# Nanobody substitutions against an antibiotic biosynthesis monooxygenase

The target was an antibiotic biosynthesis monooxygenase from Alphaproteobacteria.

Target sequence: MIIVNGKIETGTAEDIERVSAALRARMERTRQEPGCIDYSFAIEVGAPNVMHVLEKWESEDALNTHLQVPDEAFSQAIATANVKSASIIAYTATGERVLR

Starting nanobody (VHH), numbered sequentially along the chain: QVQLQESGGGLVQAGGSLRLSCAASERKVILGQVGWFRQAPGREREFLAQIDIGYGIPYYAESVKDRTTISRDNAKNTVYLEMNNLNADDTGIYFCAATRSGVSLEDGVADYWGQGTQVTVSS

The two are predicted to dock like this:
């Protein structure tokens, strides 16, 4: 199981708002892909120019297949977001435990 | 082992444009960030741009942001750098660099480096 965690900082909150339709479309489409367990963008409370990315994939092969899916519309949109920094990291998880 | 191969360097006239390619050798290795640096003679290596492979999020050095585009084609396992309005200060060796993680390349720390390609801007 693969967990992807990201933190993306834009210049302003309006930069994220400008691309919000593209973010929603990406989430809706990606959630239908084989092996996608979770795929979300979230705004950080108190920092509206910061968003977090959470992805969960059944396997590395599922993630690799996803990375080969063309999405030029999303790439063009995100290029307008004035991203100042981005850290997006994949982790291999060997198990999970329900805490509640 | 990932090997990065730069191409597209050479002699360019001032005011012209360059388009560089960086092809990665392994299709099954997940790269997080791929980016470009350059090194002018007698100067330190300078970060130019990077792109996140998963989302296609570009990030540019402020000094070149207005005339530079980074893009990716995951099907070809290739990243491109396009820079317009070149001048003599753009002469140097251009390096492709990559990480397996999504950590930024801006600090000059990378898992993989290409050999570099020479770009020479003539007046």
């Amino acid at each position: 199981m693969i967990i992807v965690n990201g933190k993306i900082e834009t210049g302003t909150a309006e930069d994220i708002e400008r691309v919000s339709a593209a973010l929603r479309a990406r989430m809706e489409r990606t959630r239908q892909e084989p092996g996608c367990i979770d795929y979300s963008f979230a705004i950080e409370v108190g920092a509206p120019n910061v968003m977090h990315v959470l992805e969960k994939w059944e396997s590395e092969d599922a993630l690799n297949t996803h990375l080969q899916v063309p999405d030029e519309a999303f790439s063009q949109a995100i290029a307008t977001a004035n991203v100042k920094s981005a850290s997006i990291i994949a982790y291999t998880a060997t198990g999970e435990r329900v805490l509640r | 082992q990932v090997q990065l191969q730069e191409s597209g360097g050479g002699l360019v006239q001032a005011g012209g444009s360059l388009r560089l390619s960086c092809a990665a050798s392994e299709r099954k290795v997940i790269l997080g960030q791929v980016g470009w640096f350059r090194q002018a003679p007698g100067r330190e290596r300078e970060f130019l741009a990077q792109i996140d492979i998963g989302y296609g999020i570009p990030y540019y050095a402020e000094s070149v942001k207005d005339r530079t585009t980074i893009s990716r084609d995951n099907a070809k396992n290739t990243v491109y750098l396009e820079m317009n309005n070149l001048n003599a200060d753009d002469t140097g060796i251009y390096f492709c660099a990559a990480t397996r993680s999504g950590v930024s390349l801006e600090d000059g720390v990378a898992d993989y480096w290409g050999q570099g390609t020479q770009v020479t801007v003539s007046s």

All structures and binding outcomes here are computed predictions, with no measured affinities behind them.

## Y55F

Binder Y55, in CDR2, packed against target Y39, F41, V53, F74 and I88 and hydrogen-bonded to target E55. The Y55F variant ranked about level with the starting design, which remained the parent. Phenylalanine lost the hydrogen bond and the Y39 contact but kept the other packing, suggesting that the ring mattered more than its hydroxyl.

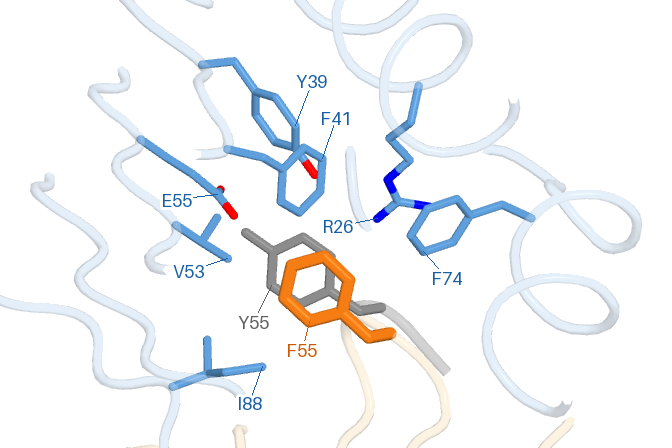
Y55F with target residues including F41, V53, E55 and I88, showing the old side chain in gray, the new one in orange and the target's residues in blue. Here and below, any dashes link polar atoms that lie close in one sampled model; the description keeps to bonds found in a majority of the models.

## G54T

The backbone of binder G54, also in CDR2, hydrogen-bonded to target R26. Substituting threonine left predicted affinity essentially unchanged, and the parent was retained. T54 kept that bond and added packing against target L67 and I88. Small losses elsewhere, including the contact of binder I30 with target E60, may have offset the addition.

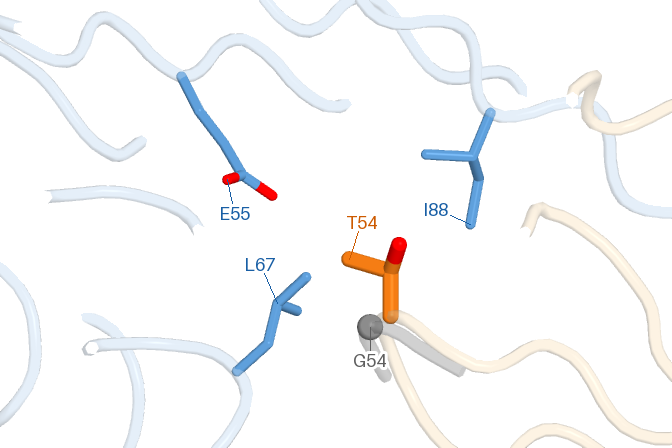
G54T with target E55, L67 and I88.

## D52G and Y55W

This variant changed two CDR2 residues: D52, which grazed target I88, and Y55, which sat among hydrophobic target side chains and bonded to target E55. It ranked lower and was dropped. No reliable binding arrangement was predicted. Tryptophan may have been too bulky, or glycine may have loosened the loop, but the two effects could not be separated.

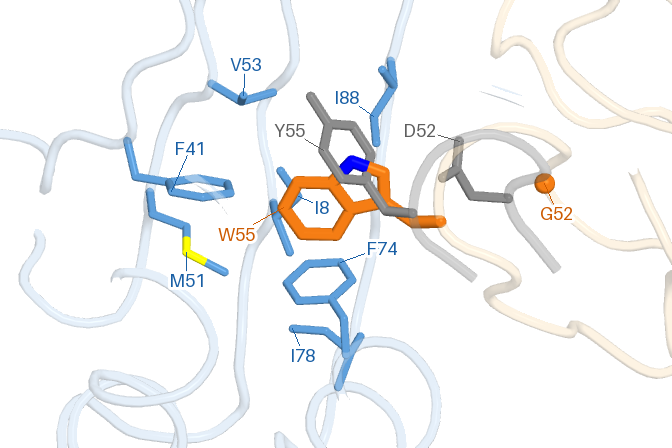
D52G and Y55W with target residues including I8, F41, V53, F74 and I88.

## G56T

Binder G56, in CDR2, made only marginal contact with S75 and I78 on a target helix. G56T was expected to hurt binding and was not kept. The variant could not be placed on the target with confidence. A branched side chain may fit poorly so close to the helix, or may strain a backbone shape open to glycine.

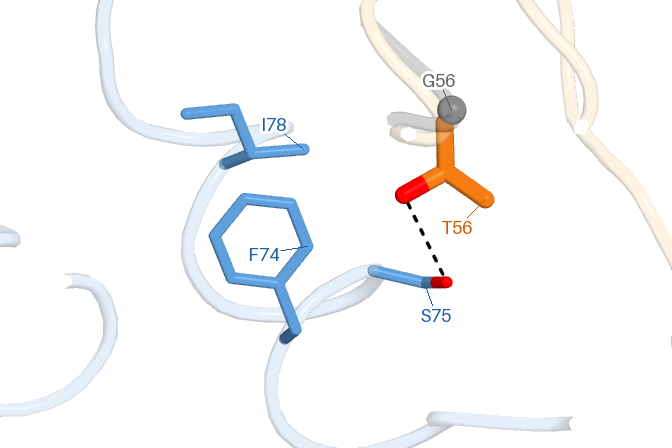
G56T with target F74, S75 and I78.

## K28Q

In CDR1, binder K28 only brushed target N64. Predicted affinity was lower with glutamine, so lysine stayed. The variant had no dependable modelled pose, a result that so slight an original contact did not explain.

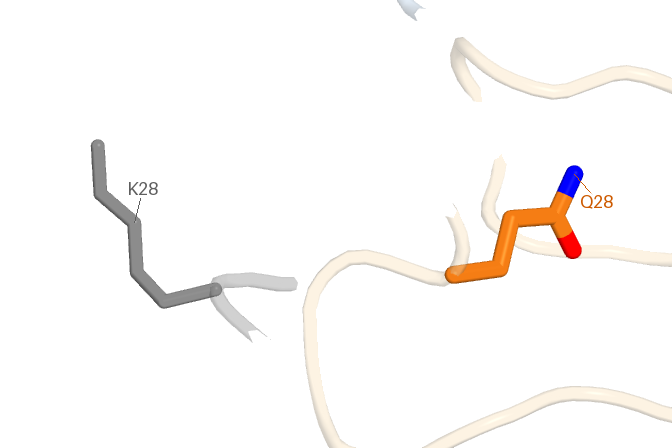
K28Q, with the variant laid onto the earlier design's pose and no target residue close enough to be drawn.

## G102F

Binder G102, in CDR3, formed a backbone-to-backbone hydrogen bond with I88 on a target strand. Substituting phenylalanine gave a predicted loss and was rejected. The position of the variant on the target was uncertain. Backbone pairing requires a close approach, which a large ring could plausibly have obstructed.

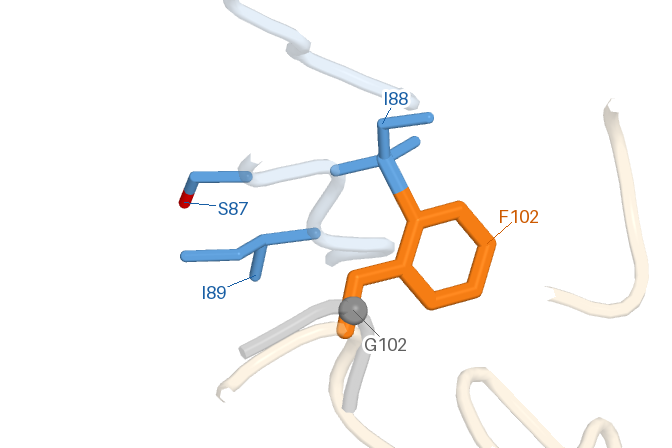
G102F with target S87, I88 and I89.

## G32L

Binder G32, in CDR1, had no consistent contact with the target. The G32L variant ranked higher and became the parent. Leucine packed against target A90, and the backbone of binder R27 gained a hydrogen bond to target N64, although binder I30 lost its contact with target L67. The added hydrophobic surface may have helped, as may the replacement of a flexible glycine.

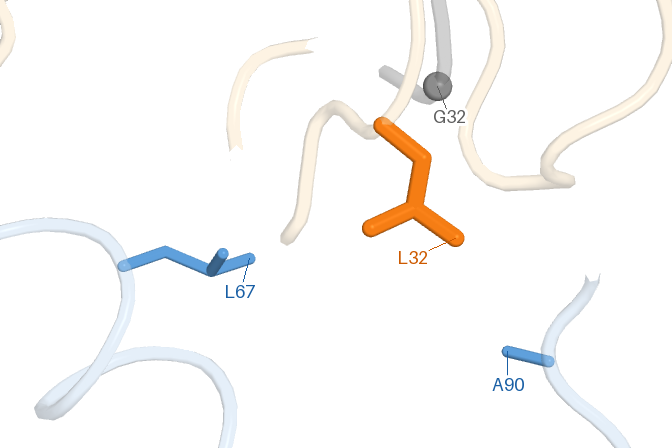
G32L with target L67 and A90.

## R100K

Binder R100, in CDR3, formed a salt bridge with target E60. R100K brought neither a predicted gain nor a loss, and the G32L parent was retained. The shorter lysine kept the positive charge but made no persistent target contact, so the salt bridge appeared to contribute little.

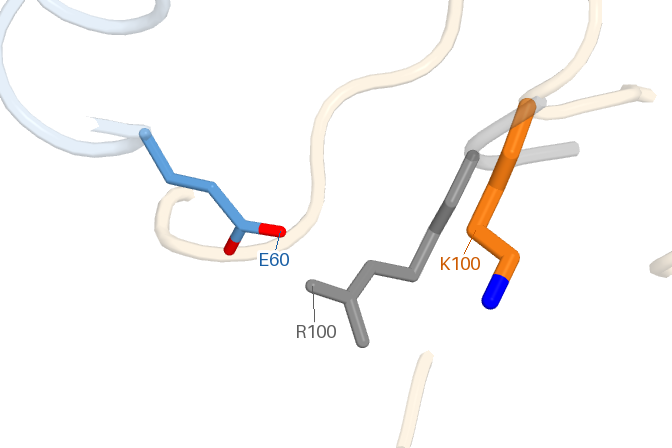
R100K with target E60.

## L32A

The parent's L32 packed against target A90. Shortening it to alanine lowered predicted affinity, and leucine was kept. A32 had no stable target contact, and a regained backbone bond between binder G102 and target I88 did not compensate. Since both glycine and alanine ranked below leucine, side-chain bulk seemed to matter more than simply removing glycine.

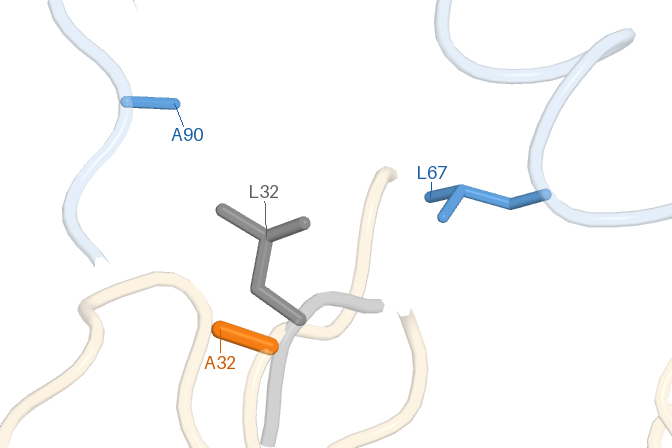
L32A with target L67 and A90.

## G56S, R100K and V103R

In this parent, binder G56 in CDR2 and V103 in CDR3 had no regular target contacts, while binder R100 paired with target E60. Together, G56S, R100K and V103R produced a predicted gain, and all three were carried forward.

S56 hydrogen-bonded to and packed against target S75, whereas K100 and R103 made no lasting contacts. The pose shifted: framework residue N74 of the binder reached target P70, binder D73 approached the like-charged target E72, and binder I30 left target E60 and L63. Serine may have fitted where threonine had not because it is small and unbranched. R100K alone had been neutral, but no single substitution could be credited with the gain.

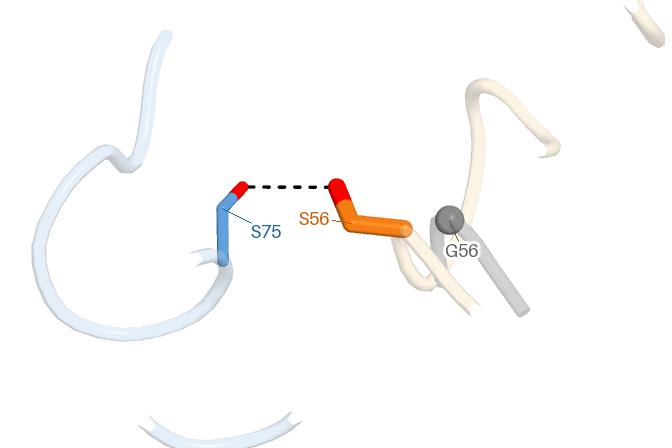
G56S with target S75.

## I30T, L32N and Y55F

After that shift, binder I30 in CDR1 packed against target N64, and binder L32 only grazed target L67. Binder Y55 still packed against target F41, V53, F74 and I88 and bonded to target E55. The variant combining I30T, L32N and Y55F ranked far lower and was discarded.

T30 hydrogen-bonded to target E60 and touched L63, N32 bonded to the backbone of target I88, and F55 kept its packing without the E55 bond. The pose moved again, and binder S56 lost its packing against target S75. Y55F had been neutral in the starting design, which cast suspicion on the polar CDR1 substitutions without isolating either. Their new hydrogen bonds may not have repaid the loss of hydrophobic bulk and the cost of shedding water.

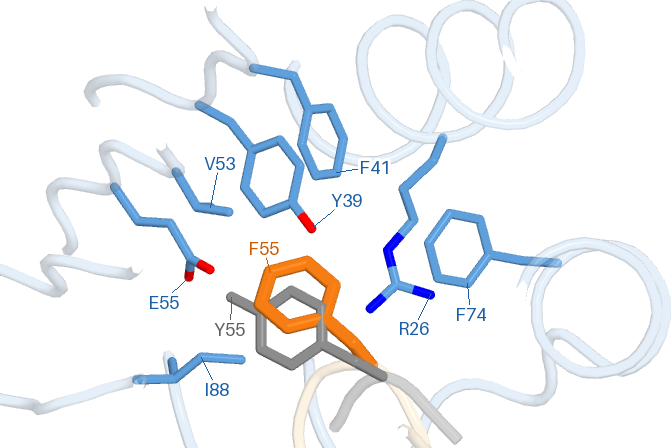
Y55F with target residues including F41, V53, E55, F74 and I88.

## Q33E and G54F

Binder Q33, in CDR1, made no sustained target contact, and binder G54 offered only its backbone bond to target R26. The Q33E and G54F pair was expected to help binding, and this variant became the parent.

F54 preserved the backbone bond and packed against target L67 and I88, while E33 stayed clear of the target. Binder Y55 exchanged its contact with target F41 for one with I8, and binder D73 was no longer close to target E72. Phenylalanine may have filled the hydrophobic space between helix and strand more fully than threonine had, although a contribution from Q33E could not be excluded.

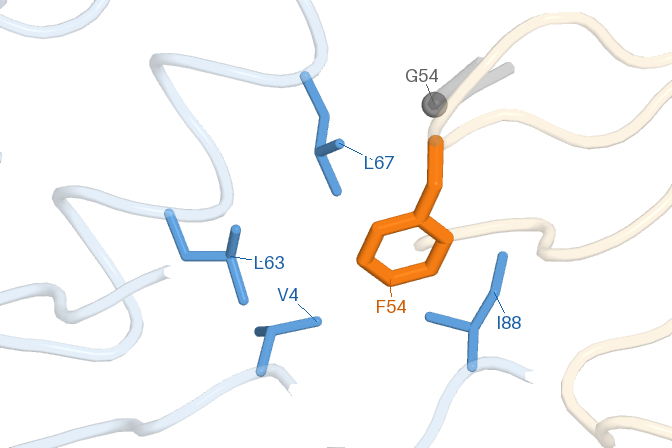
G54F with target V4, L63, L67 and I88.

## D107G

Binder D107, in CDR3, did not consistently touch the target. Predicted affinity was about the same with glycine, and the parent stood. G107 was likewise out of contact, consistent with a position that played little part in the interface.

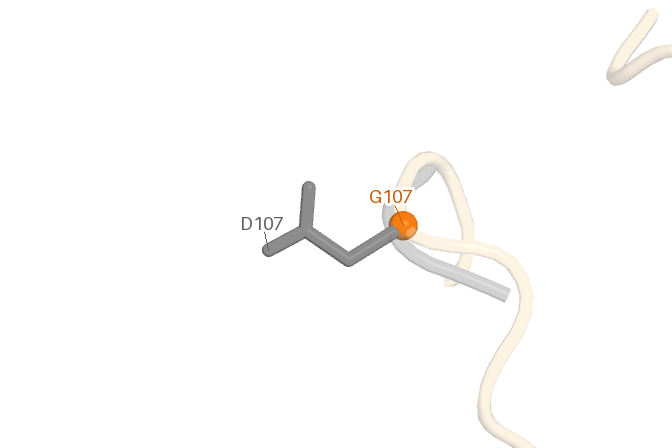
D107G, with no target residue close enough to be drawn.

## T99R and S101D

Neither T99 nor S101, both in the binder's CDR3, had a stable target contact. The variant carrying T99R and S101D ranked alongside the parent and was not adopted. The new charges found no target partners, which probably accounted for the lack of effect. A backbone bond from binder R27 to target Q68 appeared without improving the ranking.

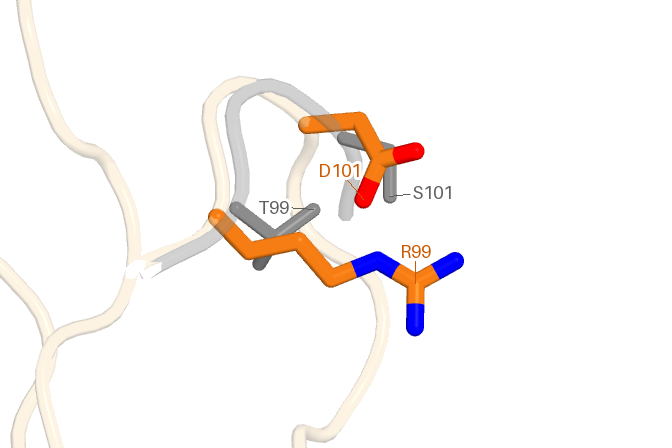
T99R and S101D, with no target residue close enough to be drawn.

## D52W, S56L and I57F

In the binder's CDR2, D52 lightly touched target I88, S56 bonded to and packed against target S75, and I57 packed against target I8 and V83. Enlarging them through D52W, S56L and I57F caused a large predicted loss, and none was kept.

W52 packed against target A86 and I88, F57 added target I78, and L56 touched target S75 without a hydrogen bond. Binder Y55 regained target F41 but lost F74. The contacts did not account for so large a loss. Three bulkier side chains may have crowded the loop, but the responsible substitution was not identified.

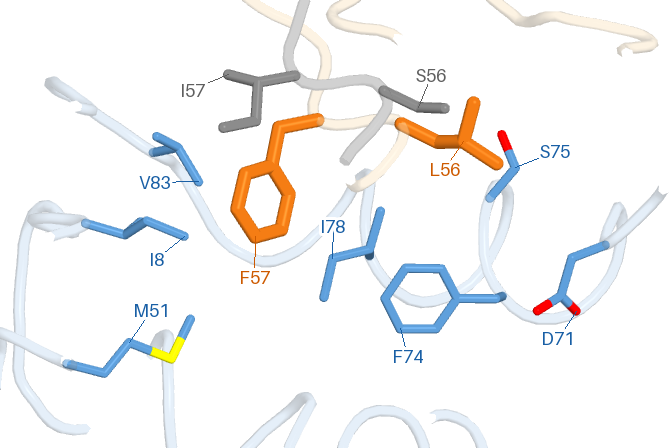
S56L and I57F with target residues including I8, S75, I78 and V83.

## S56G

This variant returned binder S56, the hydrogen-bond partner of target S75, to glycine. Its ranking hardly moved, and the parent kept serine. G56 only skimmed target I78, while binder I57 gained packing against that residue. The serine bond therefore seemed dispensable in this parent, and small size may have been the main requirement at position 56.

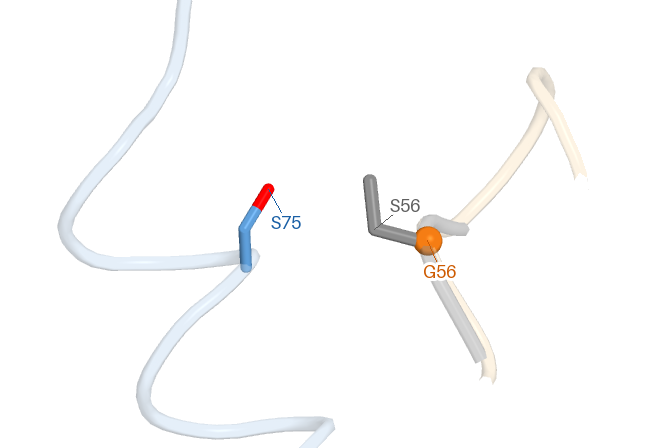
S56G with target S75.

## I53L

Binder I53, in CDR2, packed against target L67. Predicted affinity was higher with leucine, and I53L was carried forward. L53 itself made only slight contact with L67, and binder Y55 lost target F74. However, binder R27 in CDR1 gained backbone hydrogen bonds to target N64 and Q68 and packed against Q68. The benefit was probably indirect, with the altered branching of the side chain letting CDR1 settle against the target helix.

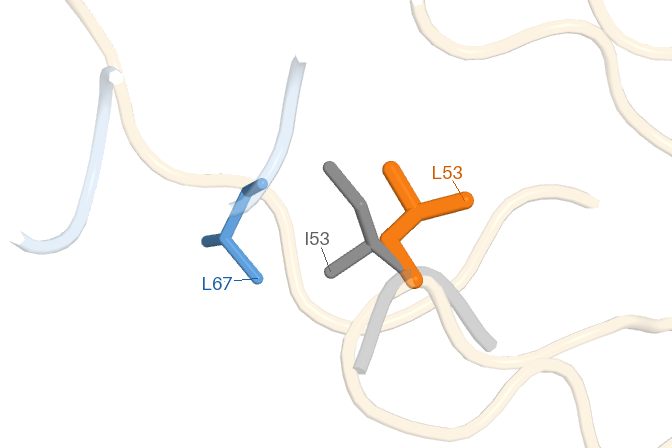
I53L with target L67.

## F54Y

In the new parent, binder F54 packed against target V4, L63, L67 and I88 and kept its backbone bond to target R26. The F54Y variant ranked far below the parent and was rejected.

Y54 retained the packing and added a hydrogen bond to target E55, and binder Y55 recovered target F41 and F74. However, binder R27 lost its bonds to target N64 and Q68, along with its packing against Q68. The added hydroxyl may have been costly to bury, or may have moved the ring enough to unseat CDR1.

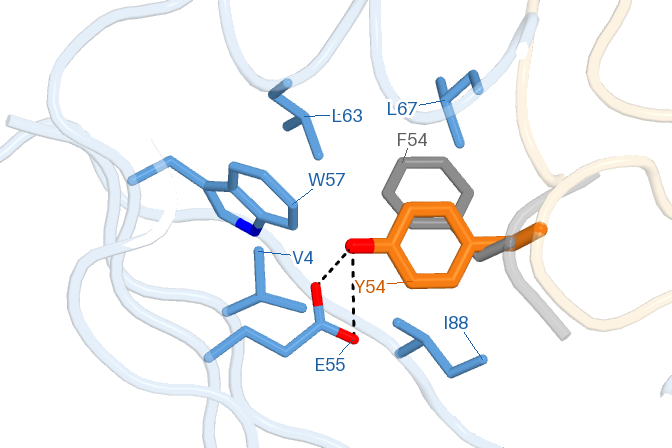
F54Y with target residues including V4, E55, L63, L67 and I88.

## Final design

The best design overall was the I53L variant, which carried G32L, Q33E, I53L, G54F, G56S, R100K and V103R. It ranked far higher than the starting nanobody, and its interface was predicted with confidence.

Final sequence: QVQLQESGGGLVQAGGSLRLSCAASERKVILLEVGWFRQAPGREREFLAQIDLFYSIPYYAESVKDRTTISRDNAKNTVYLEMNNLNADDTGIYFCAATKSGRSLEDGVADYWGQGTQVTVSS

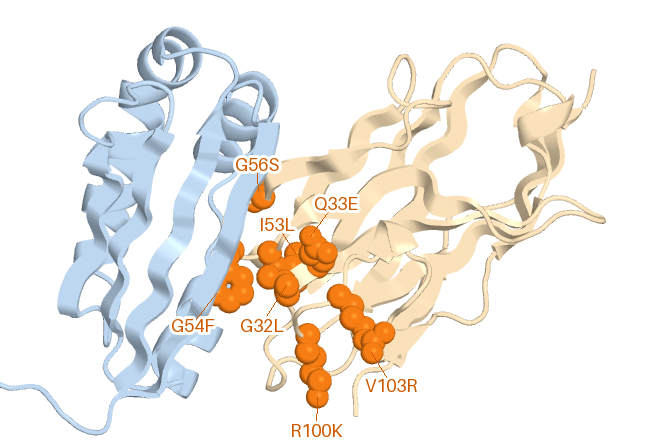
The whole final complex, with the target in pale blue, the binder in pale orange and the side chains that differ from the start as orange spheres.

## What the predictions favor against this target

The predictions favored an interface centered on CDR2, with aromatic side chains against the hydrophobic surfaces of the target's strands and helices. At binder position 54 they favored phenylalanine, against target V4, L63, L67 and I88, with its backbone bonded to target R26. Binder Y55 lay against target G6, I8, V53 and I88 and bonded to target E55, although phenylalanine had served equally well in the starting design. Position 56 suited a small residue, serine or glycine, beside target S75. Binder I57 added nonpolar packing against target I8, I78 and V83, as did binder P58 against target A79.

CDR1 and the framework held the target stretch from E60 to P70. Binder I30 packed against target E60, L63, N64 and L67, and binder R27 bonded to target N64 and Q68. Framework residues R72, N74 and A75 bonded to the backbone of target L67, V69 and Q68, respectively. Leucine was favored at binder positions 32 and 53, though neither packed firmly on the target in the final model. CDR3 made no firm final contacts and tolerated several changes of charge.

The predictions argued against tyrosine at binder position 54, threonine at 56, alanine at 32, glutamine at 28 and phenylalanine at 102. Combinations that made CDR1 more polar or enlarged several CDR2 residues at once also fared poorly. Extra hydrogen bonds or contacts did not by themselves raise predicted affinity, and the favored design combined a well-fitted hydrophobic center with CDR1 seated against the target helix.